# A minibinder against organic hydroperoxide resistance protein

Target, organic hydroperoxide resistance protein from Pseudomonadota: MEILYTAHATASGGGREDGHSKTDDGKLDVKLSTPKEMGGSGGDGTNPEQLFATGYSACFLGAMRFAAGKAKVDLPKEATVSADVGFGKRDDGEGFGLKVILTASAPGIDAETLKDVMDRAHIVCPYSHATRGNIEVELRQA

Starting binder: SSSRERLKAEIEVEIYMLYQEEQMAKADISEAKKSGSSSEELESLIEKLEMIEAMIEIAEDLLEELSS

The predicted pose of the binder on its target:
């Protein structure tokens, strides 16, 4: 695989609590705190699950617009992808895992056409490729 | 790992991005028509779409040549 772009990020501090994560170019520079649901402070910081959800939803929307373009389907400007990223203990007892629900909204596009676009997007999206065969990723329509 | 393989990968990523840009350009034209934008604004948006579509054709033709 030819690598055409590499992002550089460094996390520091406590990681999930009293943590900081930033890119070398400063385009992403965030505090990290652990939500109360996971036994943390519930502070003002973000967390790895929110970062994963924002990245995956953005990546999947781009993949949907690509797949739609190839299929001669015009998605509305208002089209969105929402991501629900769950954190939990794995059933194999070897640590923790993620579960993802991707929900697409495309007003004016019929359900079967949107499903086809989403299925094609799920093939080409880099996040979908990274997760395939490892974590559960469910596709839904709003 | 050749210069050709890297060039093909760069072109494939460009095509991937160009189709997304085409989608947004079409949406901008549709929005402009609904909002009653001036003929000059609409003409500018159409020119942008035509440029993107031409870039897609050129990139796809070049990728085909490099793959033959």

All structures and effects on binding described here were computed, and none was measured.

## Near target Glu2 and Arg65

In this binder, E5K + Q23N was predicted to boost binding. Binder Glu5 had sat near the like-charged target Glu2, whereas Lys5 packed against it, presumably easing repulsion. The shorter binder Asn23 lost the glutamine's contacts with target Gly69 and Leu75, but kept a hydrogen bond to the Val73 backbone and gained one to Arg65. Either swap could explain the gain, and both entered the parent sequence, the best design so far.

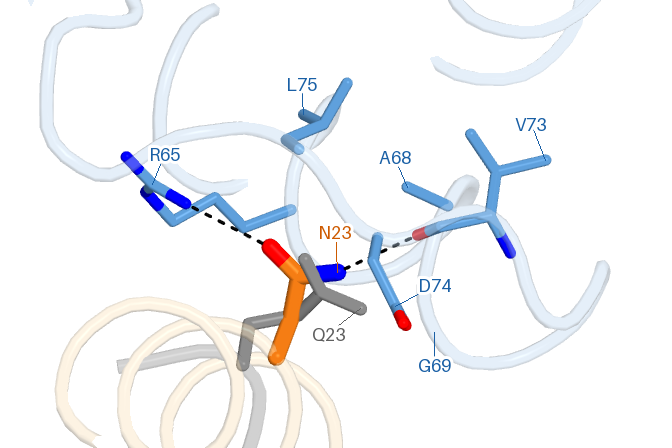
Q23N near target Arg65, Val73 and Leu75, with the old side chain in gray, the new in orange and target residues in blue. Only one of the repeated predictions is pictured each time, with dashes for its possible hydrogen bonds; the text follows the consensus of the predictions, so the two can differ.

## Around target Lys77

With E31D + M55E, the modelled hold on the target was essentially unchanged. Binder Asp31 formed a salt bridge with target Lys77 but, like the glutamate it replaced, lay near the negative Glu78. Position 55, on the binder's second helix, had no steady contact before or after. Binder Met24 also lost its packing on target Arg65, perhaps offsetting the bridge. The parent sequence was retained.

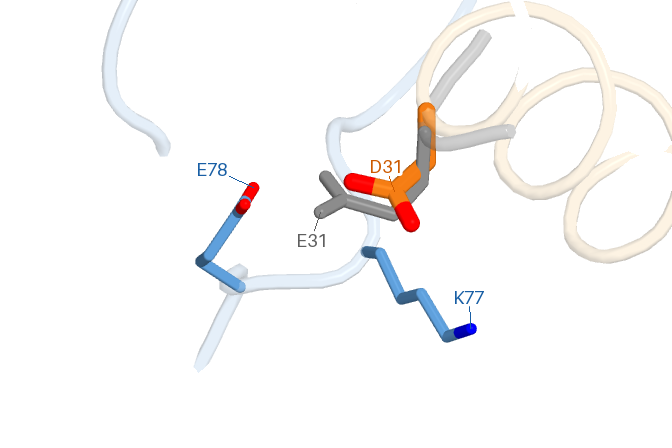
E31D beside target Lys77 and Glu78.

Against the target, the M24E + E31D form was predicted to perform worse than the parent sequence. Binder Asp31 again bridged to target Lys77. Binder Met24 had packed on target Arg65 and Lys77, whereas Glu24 reached only Arg65. Although an acid might seem suited to these basic residues, their long hydrocarbon stems may prefer methionine.

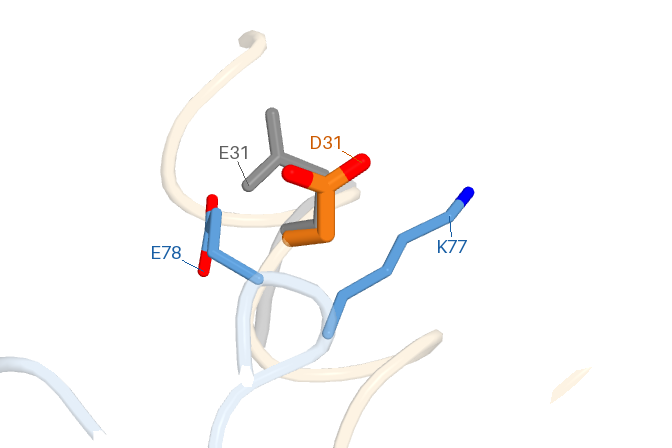
E31D with target Lys77 and Glu78.

The M24E + S39R variant's computed binding fell far below that of the parent sequence. No reliable bound arrangement emerged, so new contacts could not be assigned. Ser39, on the binder's second helix, had made no steady contact, which left the loss of Met24 as the likelier cause.

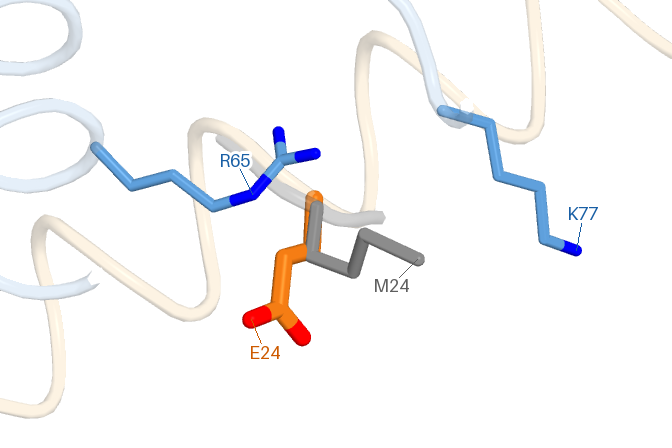
M24E near target Arg65 and Lys77.

For M24E + E65R, predicted binding worsened sharply. The binder again could not be placed with confidence. Its own Glu65, also on the second helix, had no lasting contact with the target. The recurring losses pointed to M24E, although that swap was never tested alone.

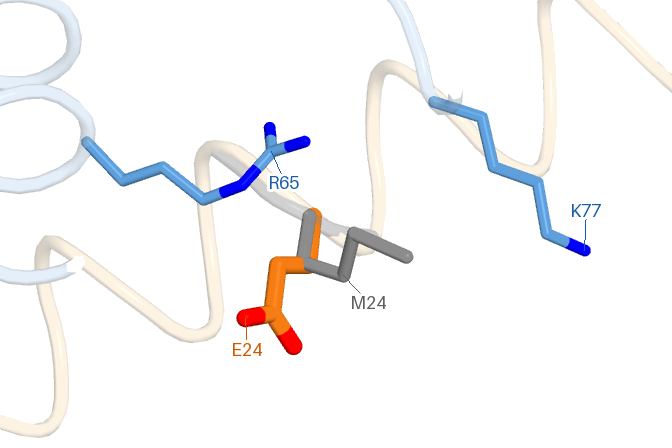
M24E shown with target Arg65 and Lys77.

## Along the binder's first helix

In this binder, R6W + A27V greatly reduced predicted binding. The modelled complex was too uncertain to interpret. In the parent sequence, binder Arg6 had hydrogen-bonded to the target Ile3 backbone and packed on Leu4, while Ala27 lay against target Pro76 and Lys77. Tryptophan may have fitted poorly, or the branched valine may have crowded the target loop.

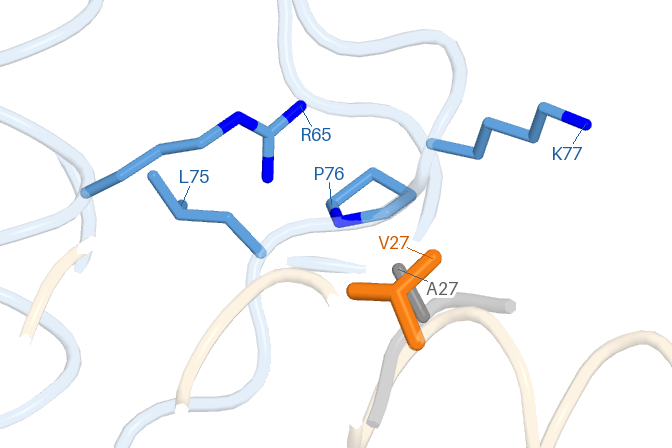
A27V near target Arg65, Leu75, Pro76 and Lys77.

With E22L + E31D, the predicted hold on the target tightened. Binder Glu22 had made no steady contact, whereas Leu22 grazed target Gly69. Binder Asp31 packed on target Lys77, this time without a salt bridge, and remained near Glu78. Because E31D had brought no gain in its earlier pairings, the nonpolar leucine was a plausible but unproven contributor. Both swaps were carried forward.

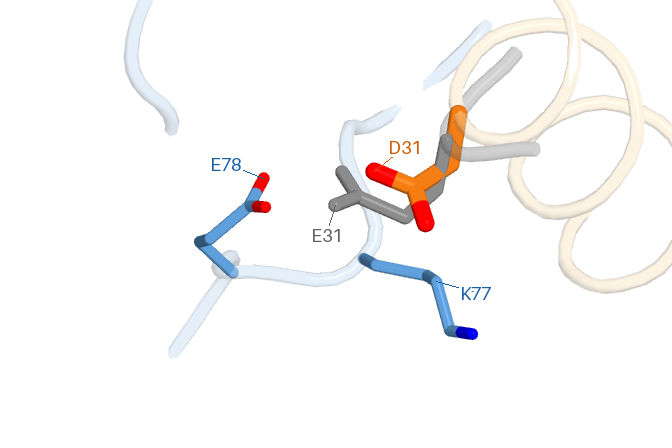
E31D next to target Lys77 and Glu78.

The R6H + Q20M form performed on a par with the parent sequence in the model. Binder His6 hydrogen-bonded to target Glu2, replacing the arginine's contacts with Ile3 and Leu4. Binder Met20 packed on target Gly62, Arg65 and Phe66 just as glutamine had, suggesting that length mattered more than polarity there. Neither swap was kept.

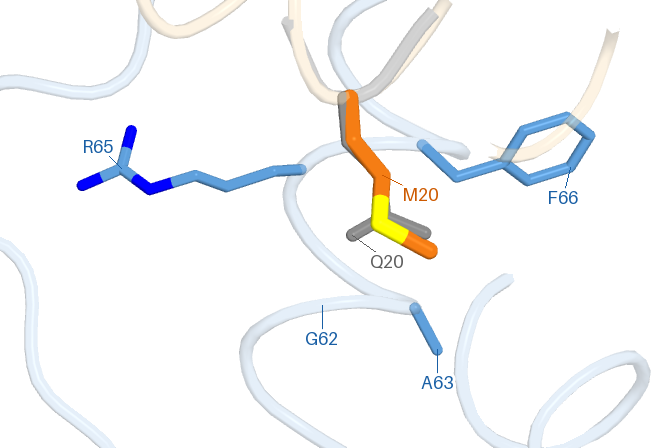
Q20M among target Gly62, Ala63, Arg65 and Phe66.

The V13I + Y19G variant was predicted to underperform the parent sequence by a wide margin. It gave no dependable model of the complex. Binder Val13 had packed on target Leu4, and Tyr19 had covered target Phe66, Gly69 and Lys70. Glycine removes that broad aromatic surface and tends to destabilize helices, so it was a likelier cause than the slightly larger isoleucine.

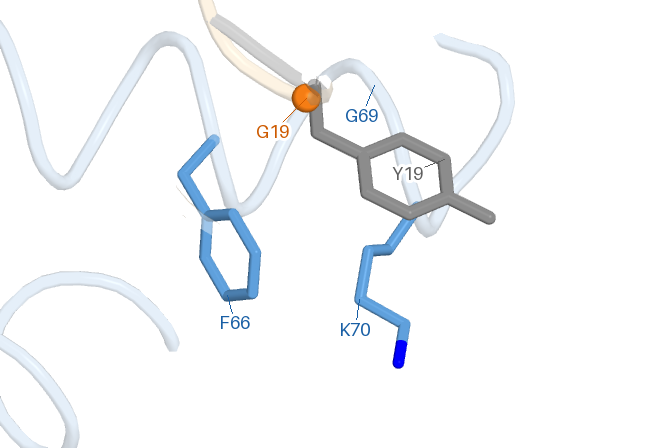
Y19G facing target Phe66, Gly69 and Lys70.

For E10D + M24I, computed binding dropped steeply. Binder Glu10 had packed on target Leu4, which the shorter Asp10 only brushed. Binder Ile24 kept contact with target Arg65 but not Lys77. Elsewhere, binder Asp28 gained packing on target Lys77, and Arg6 lost its hydrogen bond to the Ile3 backbone. Both new side chains may have lacked reach, so a nonpolar residue at position 24 was not necessarily enough.

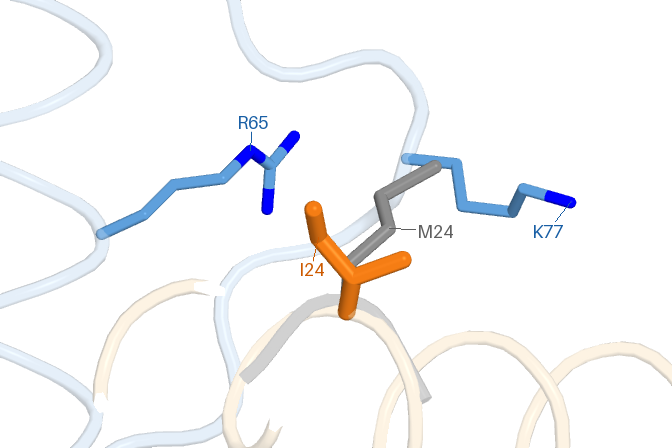
M24I near target Arg65 and Lys77.

## Target Gly69 and the flanking loops

In this binder, L22M + D31T was predicted to reduce binding. Binder Met22 packed more fully on target Gly69 than leucine had. Binder Thr31 removed the like-charge pairing with target Glu78 but scarcely reached Lys77, on which aspartate had packed. Losing an acid beside that lysine may have outweighed the added packing.

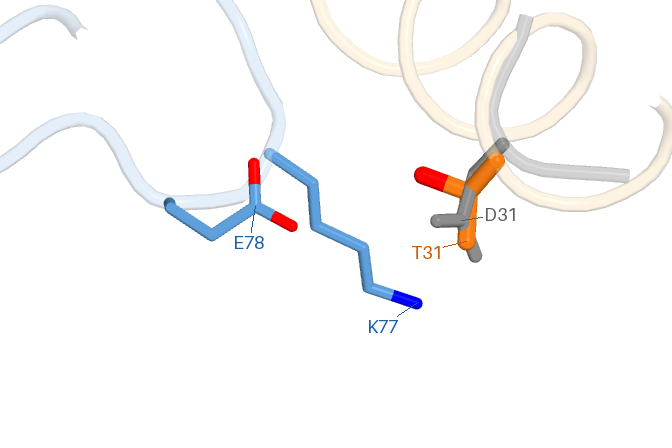
D31T beside target Lys77 and Glu78.

With K26E + A27I, the modelled hold on the target loosened. Binder Lys26 had packed on target Asp74, whereas Glu26 put a like charge beside it while forming a salt bridge with Lys72. Binder Ile27 added target Leu75 to the alanine's contacts with Pro76 and Lys77. Binder Glu53 also bridged to target Lys72, and Asp31 no longer lay near Glu78. Repulsion from Asp74 or crowding at position 27 may have outweighed these apparent gains.

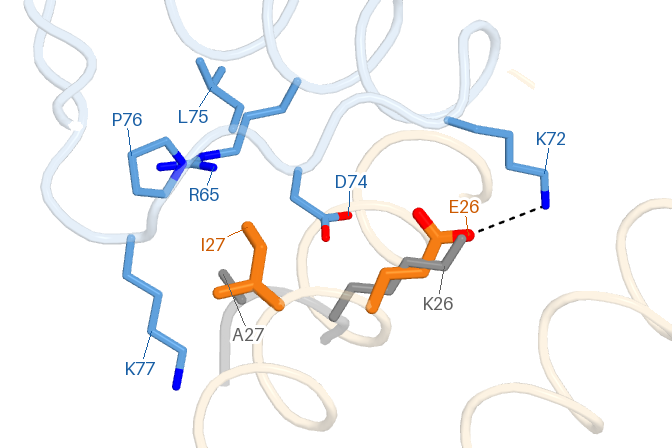
K26E + A27I near target Lys72, Asp74, Leu75, Pro76 and Lys77.

Against the target, the K5R + L22A form was predicted to fare worse than the parent sequence. Binder Arg5 kept the lysine's positive charge but only skimmed target Glu2, and Ala22 lost the leucine's light contact with target Gly69. Reduced packing at either site could account for the decline.

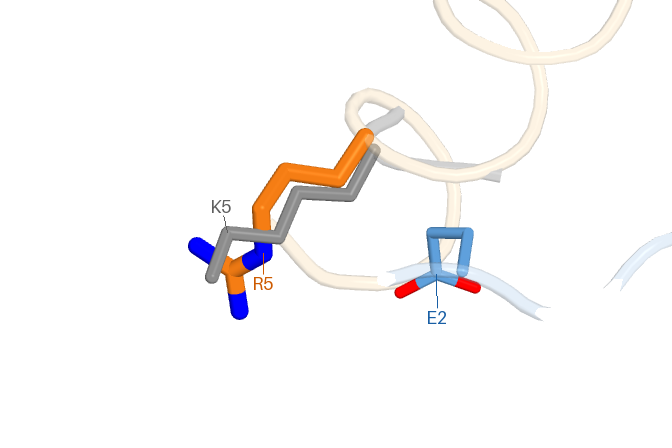
K5R beside target Glu2.

The R6P + L22I variant's computed binding fell short of that of the parent sequence. Binder Pro6 lost the arginine's contacts with target Ile3 and Leu4, and neighbouring Lys5 no longer packed on target Glu2. Proline may have distorted this end of the helix. Binder Ile22, which branches closer to the backbone than leucine, made no steady contact with target Gly69.

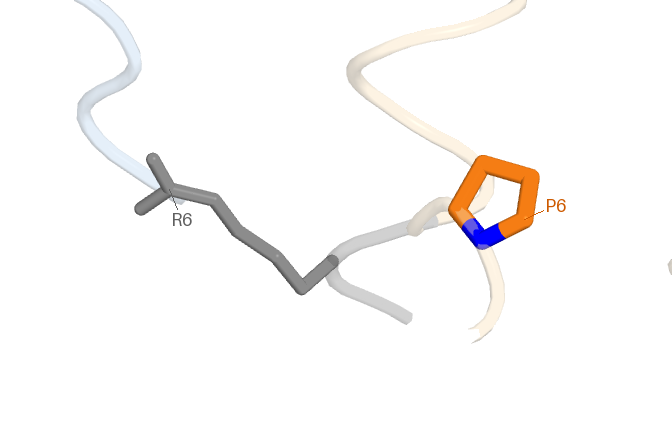
R6P, with the old binder laid onto the new pose and no target residue close enough to be drawn.

For N23Q + M24E, predicted binding worsened greatly. No trustworthy bound arrangement was found. The swaps removed binder Asn23, which had hydrogen-bonded to target Arg65 and the Val73 backbone, and Met24, which had packed on Arg65 and Lys77. Since the starting binder had accommodated Gln23, the glutamate was the stronger suspect.

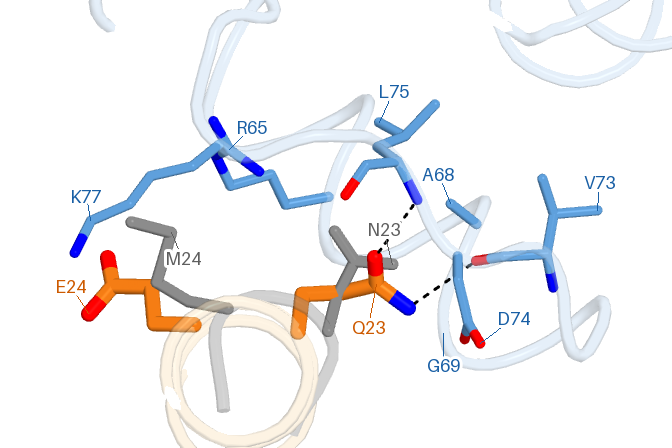
N23Q + M24E near target Arg65, Val73, Leu75 and Lys77.

In this binder, L7R + L22F boosted predicted binding. Binder position 7 had no steady contact as either leucine or arginine. Binder Phe22 packed on target Gly69, which leucine had only grazed. Glycine leaves room for a flat ring to lie against the target helix, which may explain the gain, although an indirect effect of Arg7 was not excluded. Both swaps were kept.

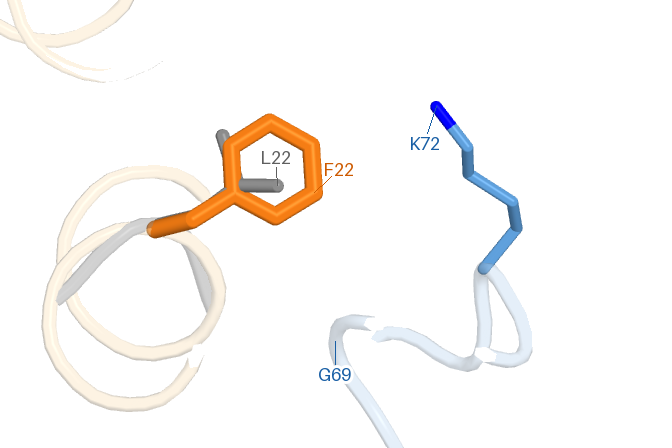
L22F near target Gly69 and Lys72.

## What the target wants from a binder

The best design carried E5K + L7R + E22F + Q23N + E31D. It had a confidently modelled interface and was predicted to bind far better than the starting binder.

Final binder: SSSRKRRKAEIEVEIYMLYQEFNMAKADISDAKKSGSSSEELESLIEKLEMIEAMIEIAEDLLEELSS

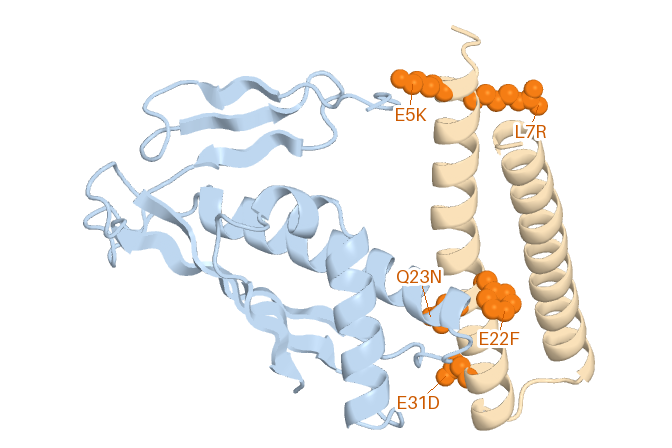
The whole final complex, with the target in pale blue, the binder in pale orange and side chains that differ from the start as orange spheres.

The predictions favor an interface carried by the binder's first helix, although paired swaps leave each residue's share uncertain. At one end, binder Lys5, Arg6, Ala9, Glu10 and Val13 covered target Glu2 to Leu4. In the middle, the target's Phe66, Gly69 and Lys70 surface suited aromatic side chains, supplied by binder Tyr16, Tyr19 and Phe22. Glutamine or methionine appeared to fit at binder position 20.

Toward target Arg65 and the following loop, the models favor a short hydrogen-bonding Asn23, a long nonpolar Met24 and a small Ala27. They also favor complementary charges, with binder Lys26 facing target Asp74, and binder Asp28 and Asp31 beside target Lys77.

The predictions argue most consistently against glutamate at binder position 24. More tentatively, they disfavor isoleucine there, glycine at 19, proline or tryptophan at 6, branched residues at 27, an acid at 26, and shorter side chains that lose contact at 10 or 22.